Mutating a nanobody against a DUF3225 domain-containing protein

The target was a DUF3225 domain-containing protein from Burkholderiaceae.

Target sequence: MANATSAPHSINASSTMTTMPTTATTATTTPPLAPDPIARLVIEHECRARVLLAAELIDGGRSAELARVFCADARLVRPNGAALDGCDAIVASYAARPADRISRHLVLATHFHSVTPDAATAVTQVLLWSGSQSDAPGPFGRPARGQQIVGRFDDTFARTAHGWRIATRHASFELYVDGS

Starting nanobody, numbered sequentially rather than by an antibody scheme: QLQLQESGPGLVKPSETLSLTCTVSGGSVTDRIYDWGWIRQPPGKGLEWIGHIDYDNVTIYNPSLENRVTISVDTSKNQFSLKLSSVTAADTAVYYCARIPNGPSPNPLELIDYRGQGTLVTVSS

Here is the predicted structure of the unmutated complex.
């Protein structure tokens, strides 16, 4: 890491490059570990938008559009450990959900752990509420059915030619309450 | 309380499809915290996991059987089913339906918290 100084020590003439020194470390050109603060904000915004859109598409029965949020080669692991490899498998699985299910993935927060110009990782907290289309709405909506769940997505994201996409998602359940 | 009851023919001819249904009472096949599955015990042998299905109809099958197995759910009857195609005498076993807490595990047999009484299916010409 050293002392990058082909730029002339000379500088020799100058004390100045306005660039940061060195630590170059080692030395080979390495990509930046993290983007500048404004670029990071934009990346986080775009990745959060993909998480929100995935919930909207799944809950809206629009699984055919999930390529807008998942990489073509994405991997999704379900809470029981079942793996879905590729966006086509992910689309097919959501298309095969029970037809009477109402789901609401209520996204609470997405917290990023790493962000680079081409990749990011984050954890999303979600409330999964569920009901059935077979219940008629009352004055306060339909009753919720089954367990209401605090869930978690451990997501990785990749920049693609078409924008940011979820590259891997690991879904898990953290807490539940039985419906009344 | 929760009960699981297997039903289906006890005798199946070779090359045909074994078909069993499990009726769930005291619980719901749509519960998101459980998978619903099938295991079997051939005469004189240990338990073998066949597969299970989650609340969104995503299945996990034993790789040795996966090309012959279908597990499905009928939410209107609160039932789930097993079809095993192209059976041979090696498929003679007691078949059990089971409830499996939804979570990752290298050994699904260890997760089972309820199972039915079992039904003998004999494959015989």
């Amino acid at each position: 890491m050293a002392n990058a100084t082909s730029a002339p020590h000379s500088i020799n003439a100058s004390s100045t490059m306005t660039t940061m020194p060195t630590t170059a470390t080692t030395a080979t050109t390495t990509p930046p570990l993290a983007p500048d603060p404004i670029a990071r904000l934009v990346i986080e915004h775009e990745c959060r938008a993909r998480v929100l859109l995935a919930a909207e598409l799944i809950d809206g029965g629009r699984s055919a559009e999930l390529a807008r949020v998942f990489c073509a080669d994405a991997r999704l692991v379900r809470p029981n450990g079942a793996a879905l490899d590729g966006c086509d498998a992910i689309v097919a699985s959501y298309a095969a959900r029970p037809a009477d299910r109402i789901s609401r993935h209520l996204v609470l927060a997405t917290h990023f752990h790493s962000v680079t110009p081409d990749a990011a990782t984050a954890v999303t907290q979600v409330l999964l509420w569920s009901g059935s289309q077979s219940d008629a709405p009352g004055p306060f909506g339909r009753p919720a059915r089954g367990q209401q769940i605090v869930g978690r997505f451990d997501d990785t994201f990749a920049r693609t030619a078409h924008g940011w996409r979820i590259a891997t998602r690991h879904a898990s359940f953290e807490l539940y309450v039985d419906g009344s | 309380q929760l009960q699981l009851q297997e039903s289906g023919p006890g005798l199946v001819k070779p090359s045909e499809t074994l078909s069993l249904t499990c009726t769930v009472s005291g619980g719901s096949v749509t519960d998101r915290i459980y998978d619903w599955g099938w295991i079997r015990q051939p005469p004189g042998k240990g338990l073998e996991w066949i597969g299970h299905i989650d609340y969104d109809n995503v299945t996990i099958y034993n790789p040795s059987l996966e090309n012959r197995v279908t597990i499905s759910v009928d939410t209107s009857k609160n039932q789930f089913s097993l079809k095993l195609s192209s059976v041979t005498a090696a498929d003679t076993a007691v078949y059990y339906c089971a409830r499996i807490p939804n979570g990752p595990s290298p050994n699904p047999l260890e997760l089972i918290d309820y199972r039915g009484q079992g039904t003998l299916v004999t494959v015989s010409s």

All structures and outcomes described here were computed rather than measured, and real binding may differ.

The first step, D31N + G103I, improved the nanobody's predicted binding. In CDR1, D31 had only grazed target Q147, whereas N31 hydrogen-bonded to it. In CDR3, I103 made as little contact with target P79 and N80 as the glycine had, but neighbouring binder P104 now packed against N80. Neither mutation could be credited alone, and both were carried forward in the best design so far.

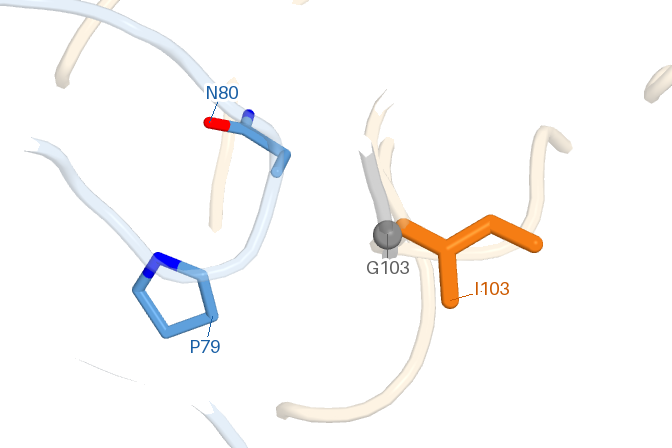
G103I beside target P79 and N80, with the old side chain in gray, the new one in orange and target residues in blue. Here and below, any dashes link polar atoms that lie close in one sampled model; only those that persist from model to model count as bonds in the text.

Introducing Y55Q + N57M in CDR2 brought a decline in predicted binding. Q55 kept a backbone hydrogen bond to target R101 but lost the tyrosine's packing against target F173. M57 still lay against target P98, but methionine could not replace the asparagine's hydrogen bond to the backbone of target A96. Either loss could have mattered, and the pair was dropped.

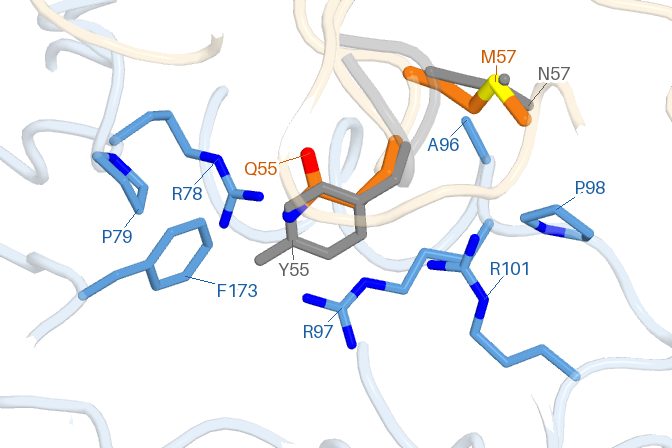
Y55Q + N57M with target R78, P79, A96, R97, P98, R101 and F173.

As far as predicted binding went, D56E in CDR2 was detrimental. The aspartate formed salt bridges with target R78 and R101, while the glutamate paired with R97 and R101. The charge was unchanged, so the extra methylene probably placed it less well among the arginines in this design. D56 stayed.

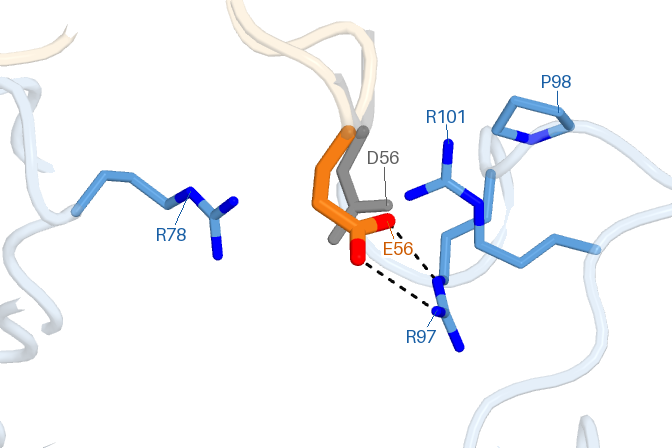
D56E with target R78, R97, P98 and R101.

P104G in CDR3 disfavored modelled binding and was discarded. Glycine gained a backbone-to-backbone hydrogen bond with target P79 but gave up the proline's packing against target N80. Proline restricts a loop and glycine loosens it, so lost rigidity may have added to the cost.

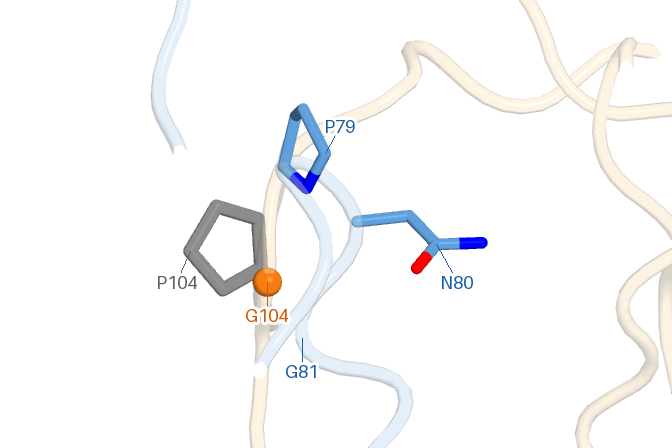
P104G with target P79, N80 and G81.

Relative to the best design so far, D35N + Y55A greatly reduced predicted binding. In CDR1, N35 still hydrogen-bonded to target N80 but no longer packed against it, and neither did binder N102. A55 had no ring to lay against target F173, and a new contact there from binder N102 evidently did not compensate. The two mutations' shares could not be separated, and neither was kept.

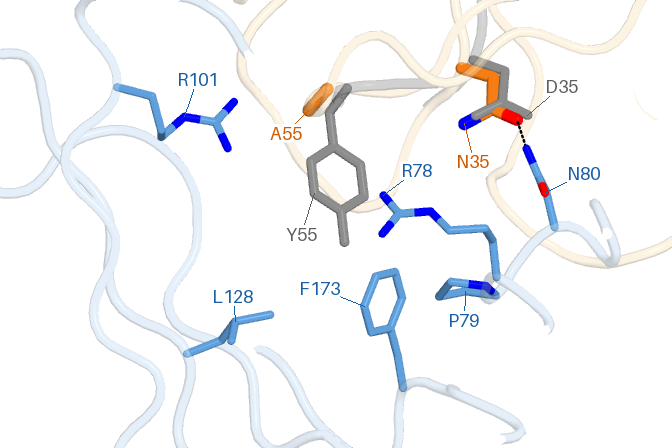
D35N + Y55A with target R78, P79, N80, R101, L128 and F173.

With Y55L + P104N came a drop in predicted binding. L55 packed on target R101 but lost the backbone hydrogen bond to it and the contact with target F173. N104 packed on target N80 and G81 and made the same backbone bond to target P79 that glycine had. The pair was set aside, and the result suggested that such gains were a poor exchange for the aromatic ring, the proline or both.

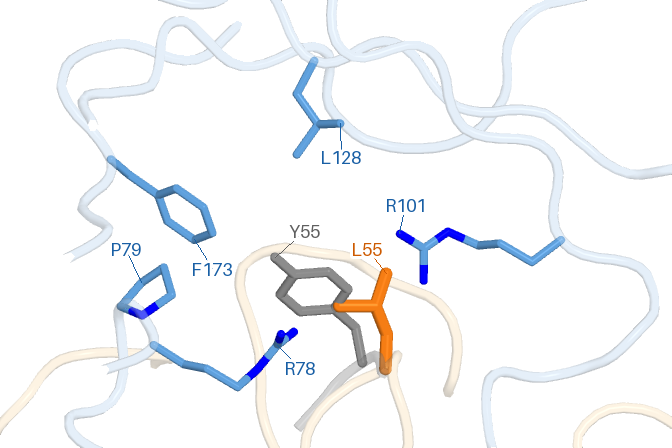
Y55L with target R78, P79, R101, L128 and F173.

For modelled binding, N31E + I60L was beneficial, and this variant became the best design so far. The contacts did not readily explain why. E31 lost the hydrogen bond to target Q147, binder R32 lost one to target S130, and L60 in CDR2 rested on target A82 just as isoleucine had. The one visible gain was binder N102 packing against target F173, which had also appeared in poorer variants.

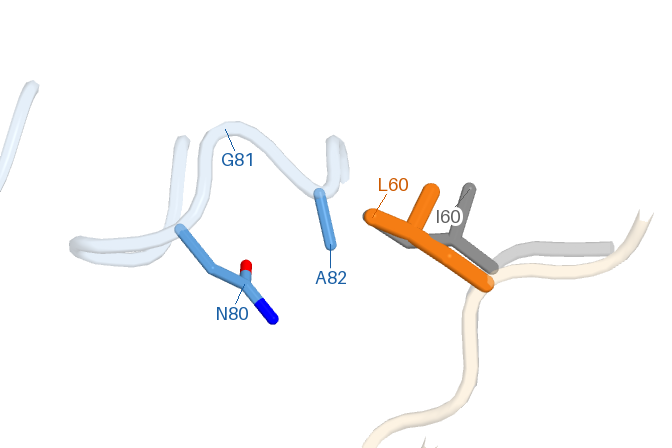
I60L with target N80, G81 and A82.

R32Y + N102S had a roughly neutral influence on predicted binding and was not adopted. In CDR1, Y32 removed a positive charge from beside target R101, packed on target L128, S130, Q147 and I149, and hydrogen-bonded to the backbone of target W129. In CDR3, the shorter S102 lost the asparagine's hydrogen bond to the backbone of target N80 and its packing on N80 and F173. A gain at one site may have cancelled a loss at the other.

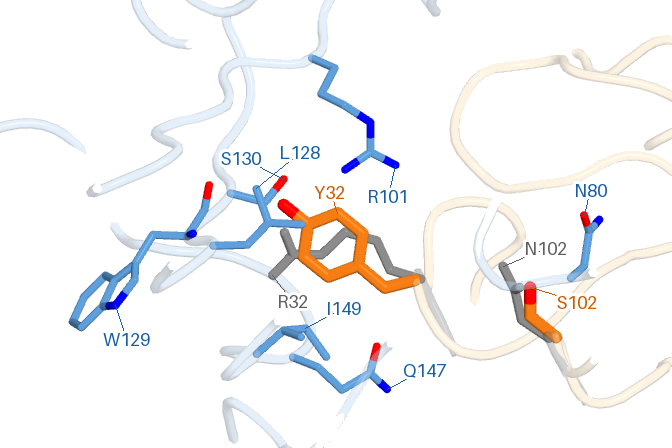
R32Y + N102S with target N80, R101, L128, W129, S130, Q147 and I149.

The V58D variant reduced predicted binding. This CDR2 residue still packed on target R78 and even added a salt bridge to it and a hydrogen bond to target S93. However, binder R32 lost its hydrogen bonds to the backbones of target L128 and Q147. With binder D54 and D56 already near R78, a third carboxylate may have cost more in repulsion and desolvation than it returned. Valine was retained.

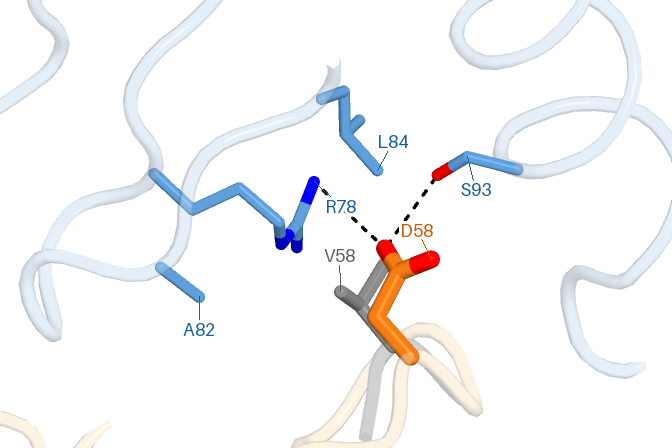
V58D with target R78, A82, L84 and S93.

Introducing R32L alone gave an improvement in predicted binding. The arginine had hydrogen-bonded to the backbones of target L128 and Q147 and packed on L128 and I149, but it also held a positive charge near target R101. Leucine packed on target L128 and F173 and kept the hydrogen bond from its own backbone to Q147, while binder Y55 gained one to target R78. Relief from repulsion and a nonpolar fit probably outweighed the lost bonds. L32 joined the best design so far.

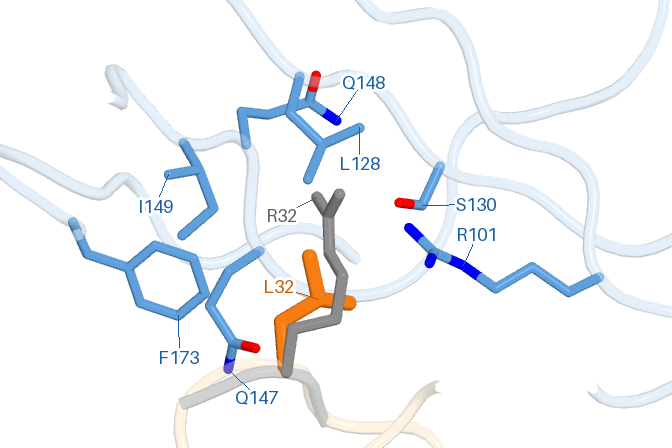
R32L with target R101, L128, S130, Q147, Q148, I149 and F173.

In terms of computed binding, D56M + L60D was detrimental and went no further. M56 packed on target R78, Y94 and R97 but forfeited the aspartate's salt bridges, which by now reached R78, R97 and R101. D60 lost the leucine's contact with target A82 and found no stable replacement. The step had removed a charge from a basic site and put one by a nonpolar site, both plausible mismatches.

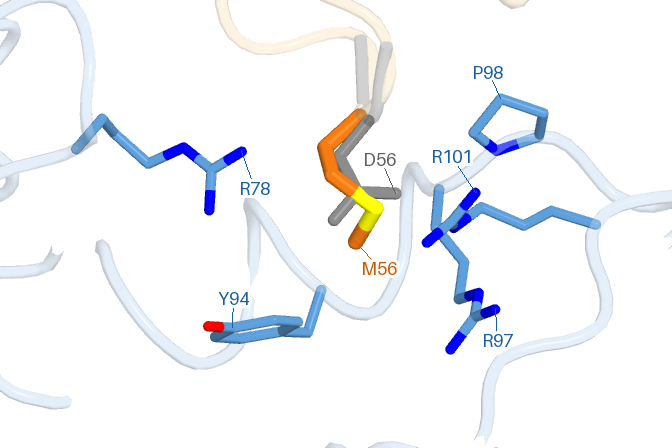
D56M with target R78, Y94, R97, P98 and R101.

I33V in CDR1 had little influence on predicted binding. Valine kept the backbone hydrogen bond to target Q147 and the packing on target Q147 and F173, but no longer reached target Y176. That last contact therefore seemed to contribute little. With nothing gained, I33 remained.

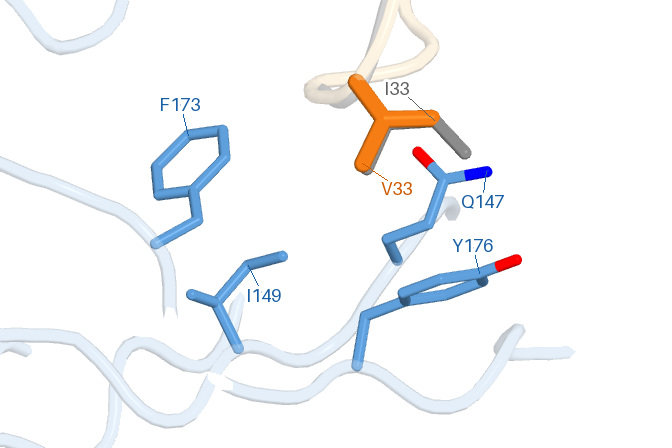
I33V with target Q147, I149, F173 and Y176.

N102K sharply reduced predicted binding and was rejected. Lysine packed on target P79, N80 and F173 but lost the hydrogen bond to the N80 backbone. The disturbance spread: binder L32 shifted from target L128 and F173 to I149, and binder D54 lost its salt bridge with target R78. A long, positive side chain apparently fitted here only at the expense of other loops.

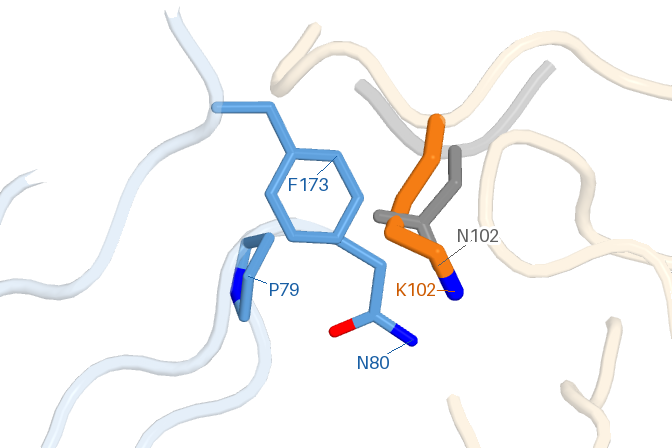
N102K with target P79, N80 and F173.

Introducing D56E + I103R produced no clear shift in predicted binding, and neither mutation was kept. E56 again bridged to target R97 and R101 but not R78, while R103 only skimmed target P79 and N80. Glutamate alone had been unfavorable earlier, so either R103 or the mutations adopted since may have softened its cost. The contacts did not show how.

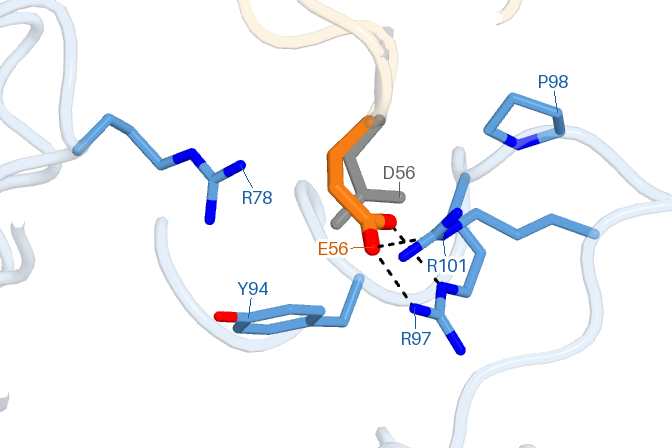
D56E with target R78, Y94, R97, P98 and R101.

As far as modelled binding went, T30D + I103G was detrimental and was dropped. In CDR1, D30 formed a salt bridge with target R145, where threonine had made no lasting contact. G103 stayed at the fringe of target P79 and N80, but binder P104 lost the packing on N80 that had arrived with I103. A side chain at 103 may thus help position the proline, although no step tested glycine there alone.

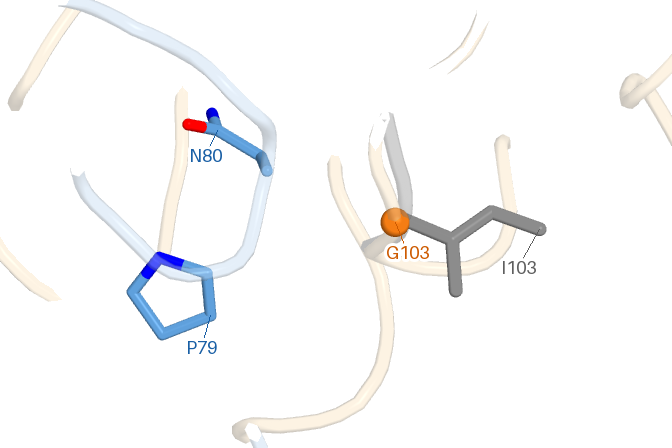
I103G with target P79 and N80.

I103F had a neutral influence on predicted binding. Like isoleucine, phenylalanine hardly reached target P79 and N80, so its ring apparently found little to cover. Extra packing elsewhere, of binder L32 on target I149 and binder D35 on target N80, brought no evident benefit, and I103 stayed.

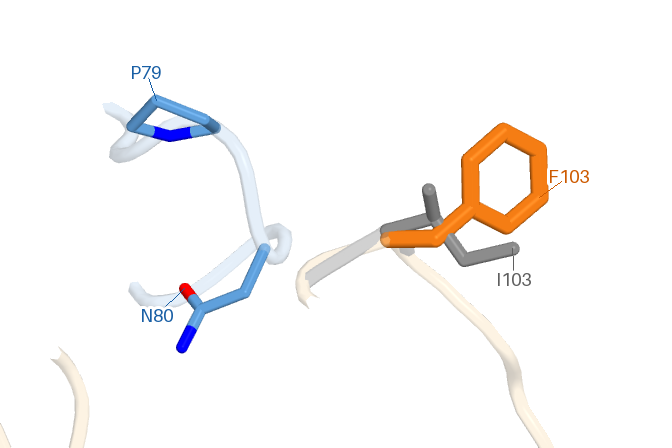
I103F with target P79 and N80.

Compared with the best design so far, D35A + L60Q weakened predicted binding. A35 lost the hydrogen bond to target N80, while Q60 still packed on target A82. Binder N102 also moved its hydrogen bond from the backbone of N80 to the side chain, and binder I33 lost contact with target F173. The disturbed bonding around N80 was a plausible cause, but a polar residue at 60 could have contributed. Both mutations were discarded.

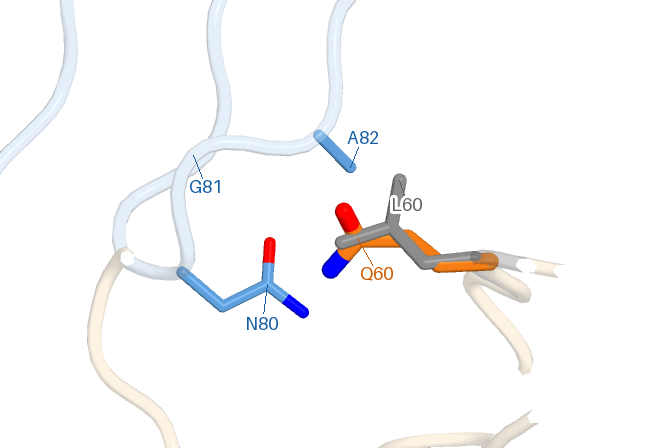
L60Q with target N80, G81 and A82.

With I103V came essentially no change in predicted binding. Valine only brushed target P79 and N80, as isoleucine had, and binder L32 added packing on target I149. The exact size of this peripheral side chain seemed unimportant, and the mutation was not adopted.

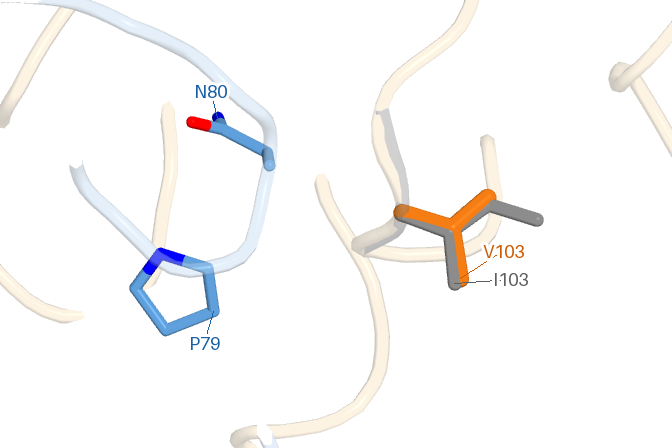
I103V with target P79 and N80.

The best design overall was the one reached with R32L. It differed from the start by D31E + R32L + I60L + G103I, its predicted binding was far better, and its interface was modelled with confidence.

Final sequence: QLQLQESGPGLVKPSETLSLTCTVSGGSVTELIYDWGWIRQPPGKGLEWIGHIDYDNVTLYNPSLENRVTISVDTSKNQFSLKLSSVTAADTAVYYCARIPNIPSPNPLELIDYRGQGTLVTVSS

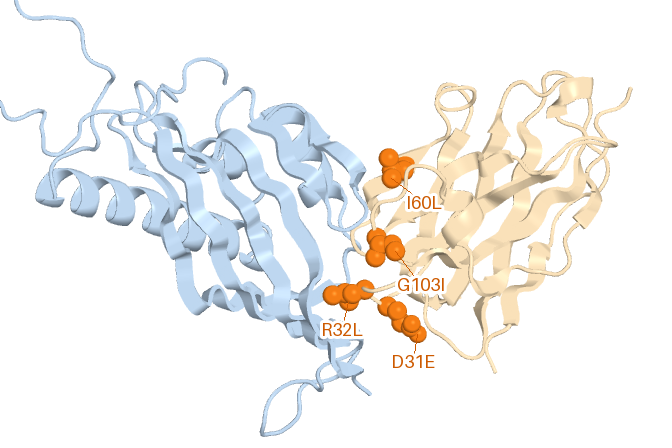
The whole final complex, with the target in pale blue, the binder in pale orange and the side chains that differ from the start as orange spheres.

Taken together, the predictions favored a binder that matched three parts of this target. The target's arginines R78, R97 and R101 were met by CDR2, with D54 pairing with R78 and the short, acidic D56 bridging all three. Beside them, binder Y55 hydrogen-bonded to target R78 and packed on R101 and F173, and every variant lacking it fared worse, though each carried a second mutation. The target patch of L128, F173 and Q147 suited nonpolar side chains in CDR1: leucine at 32 and isoleucine or valine at 33, with their backbones bonded to Q147. Target N80 was best held by hydrogen bonds from binder D35 and N102 and by packing from binder P104. Around these sites, the favored design had N57 bonded to the backbone of target A96, V58 on target R78 and L60 on target A82, while position 103 accepted isoleucine, valine or phenylalanine.

The predictions argued against arginine at binder position 32, lysine at 102, an extra acid at 58 and glycine at 104. From paired mutations, they also cautioned against removing the charge at 56, the ring at 55 or the aspartate at 35. A new salt bridge or hydrogen bond was not enough to improve predicted binding when established contacts suffered for it.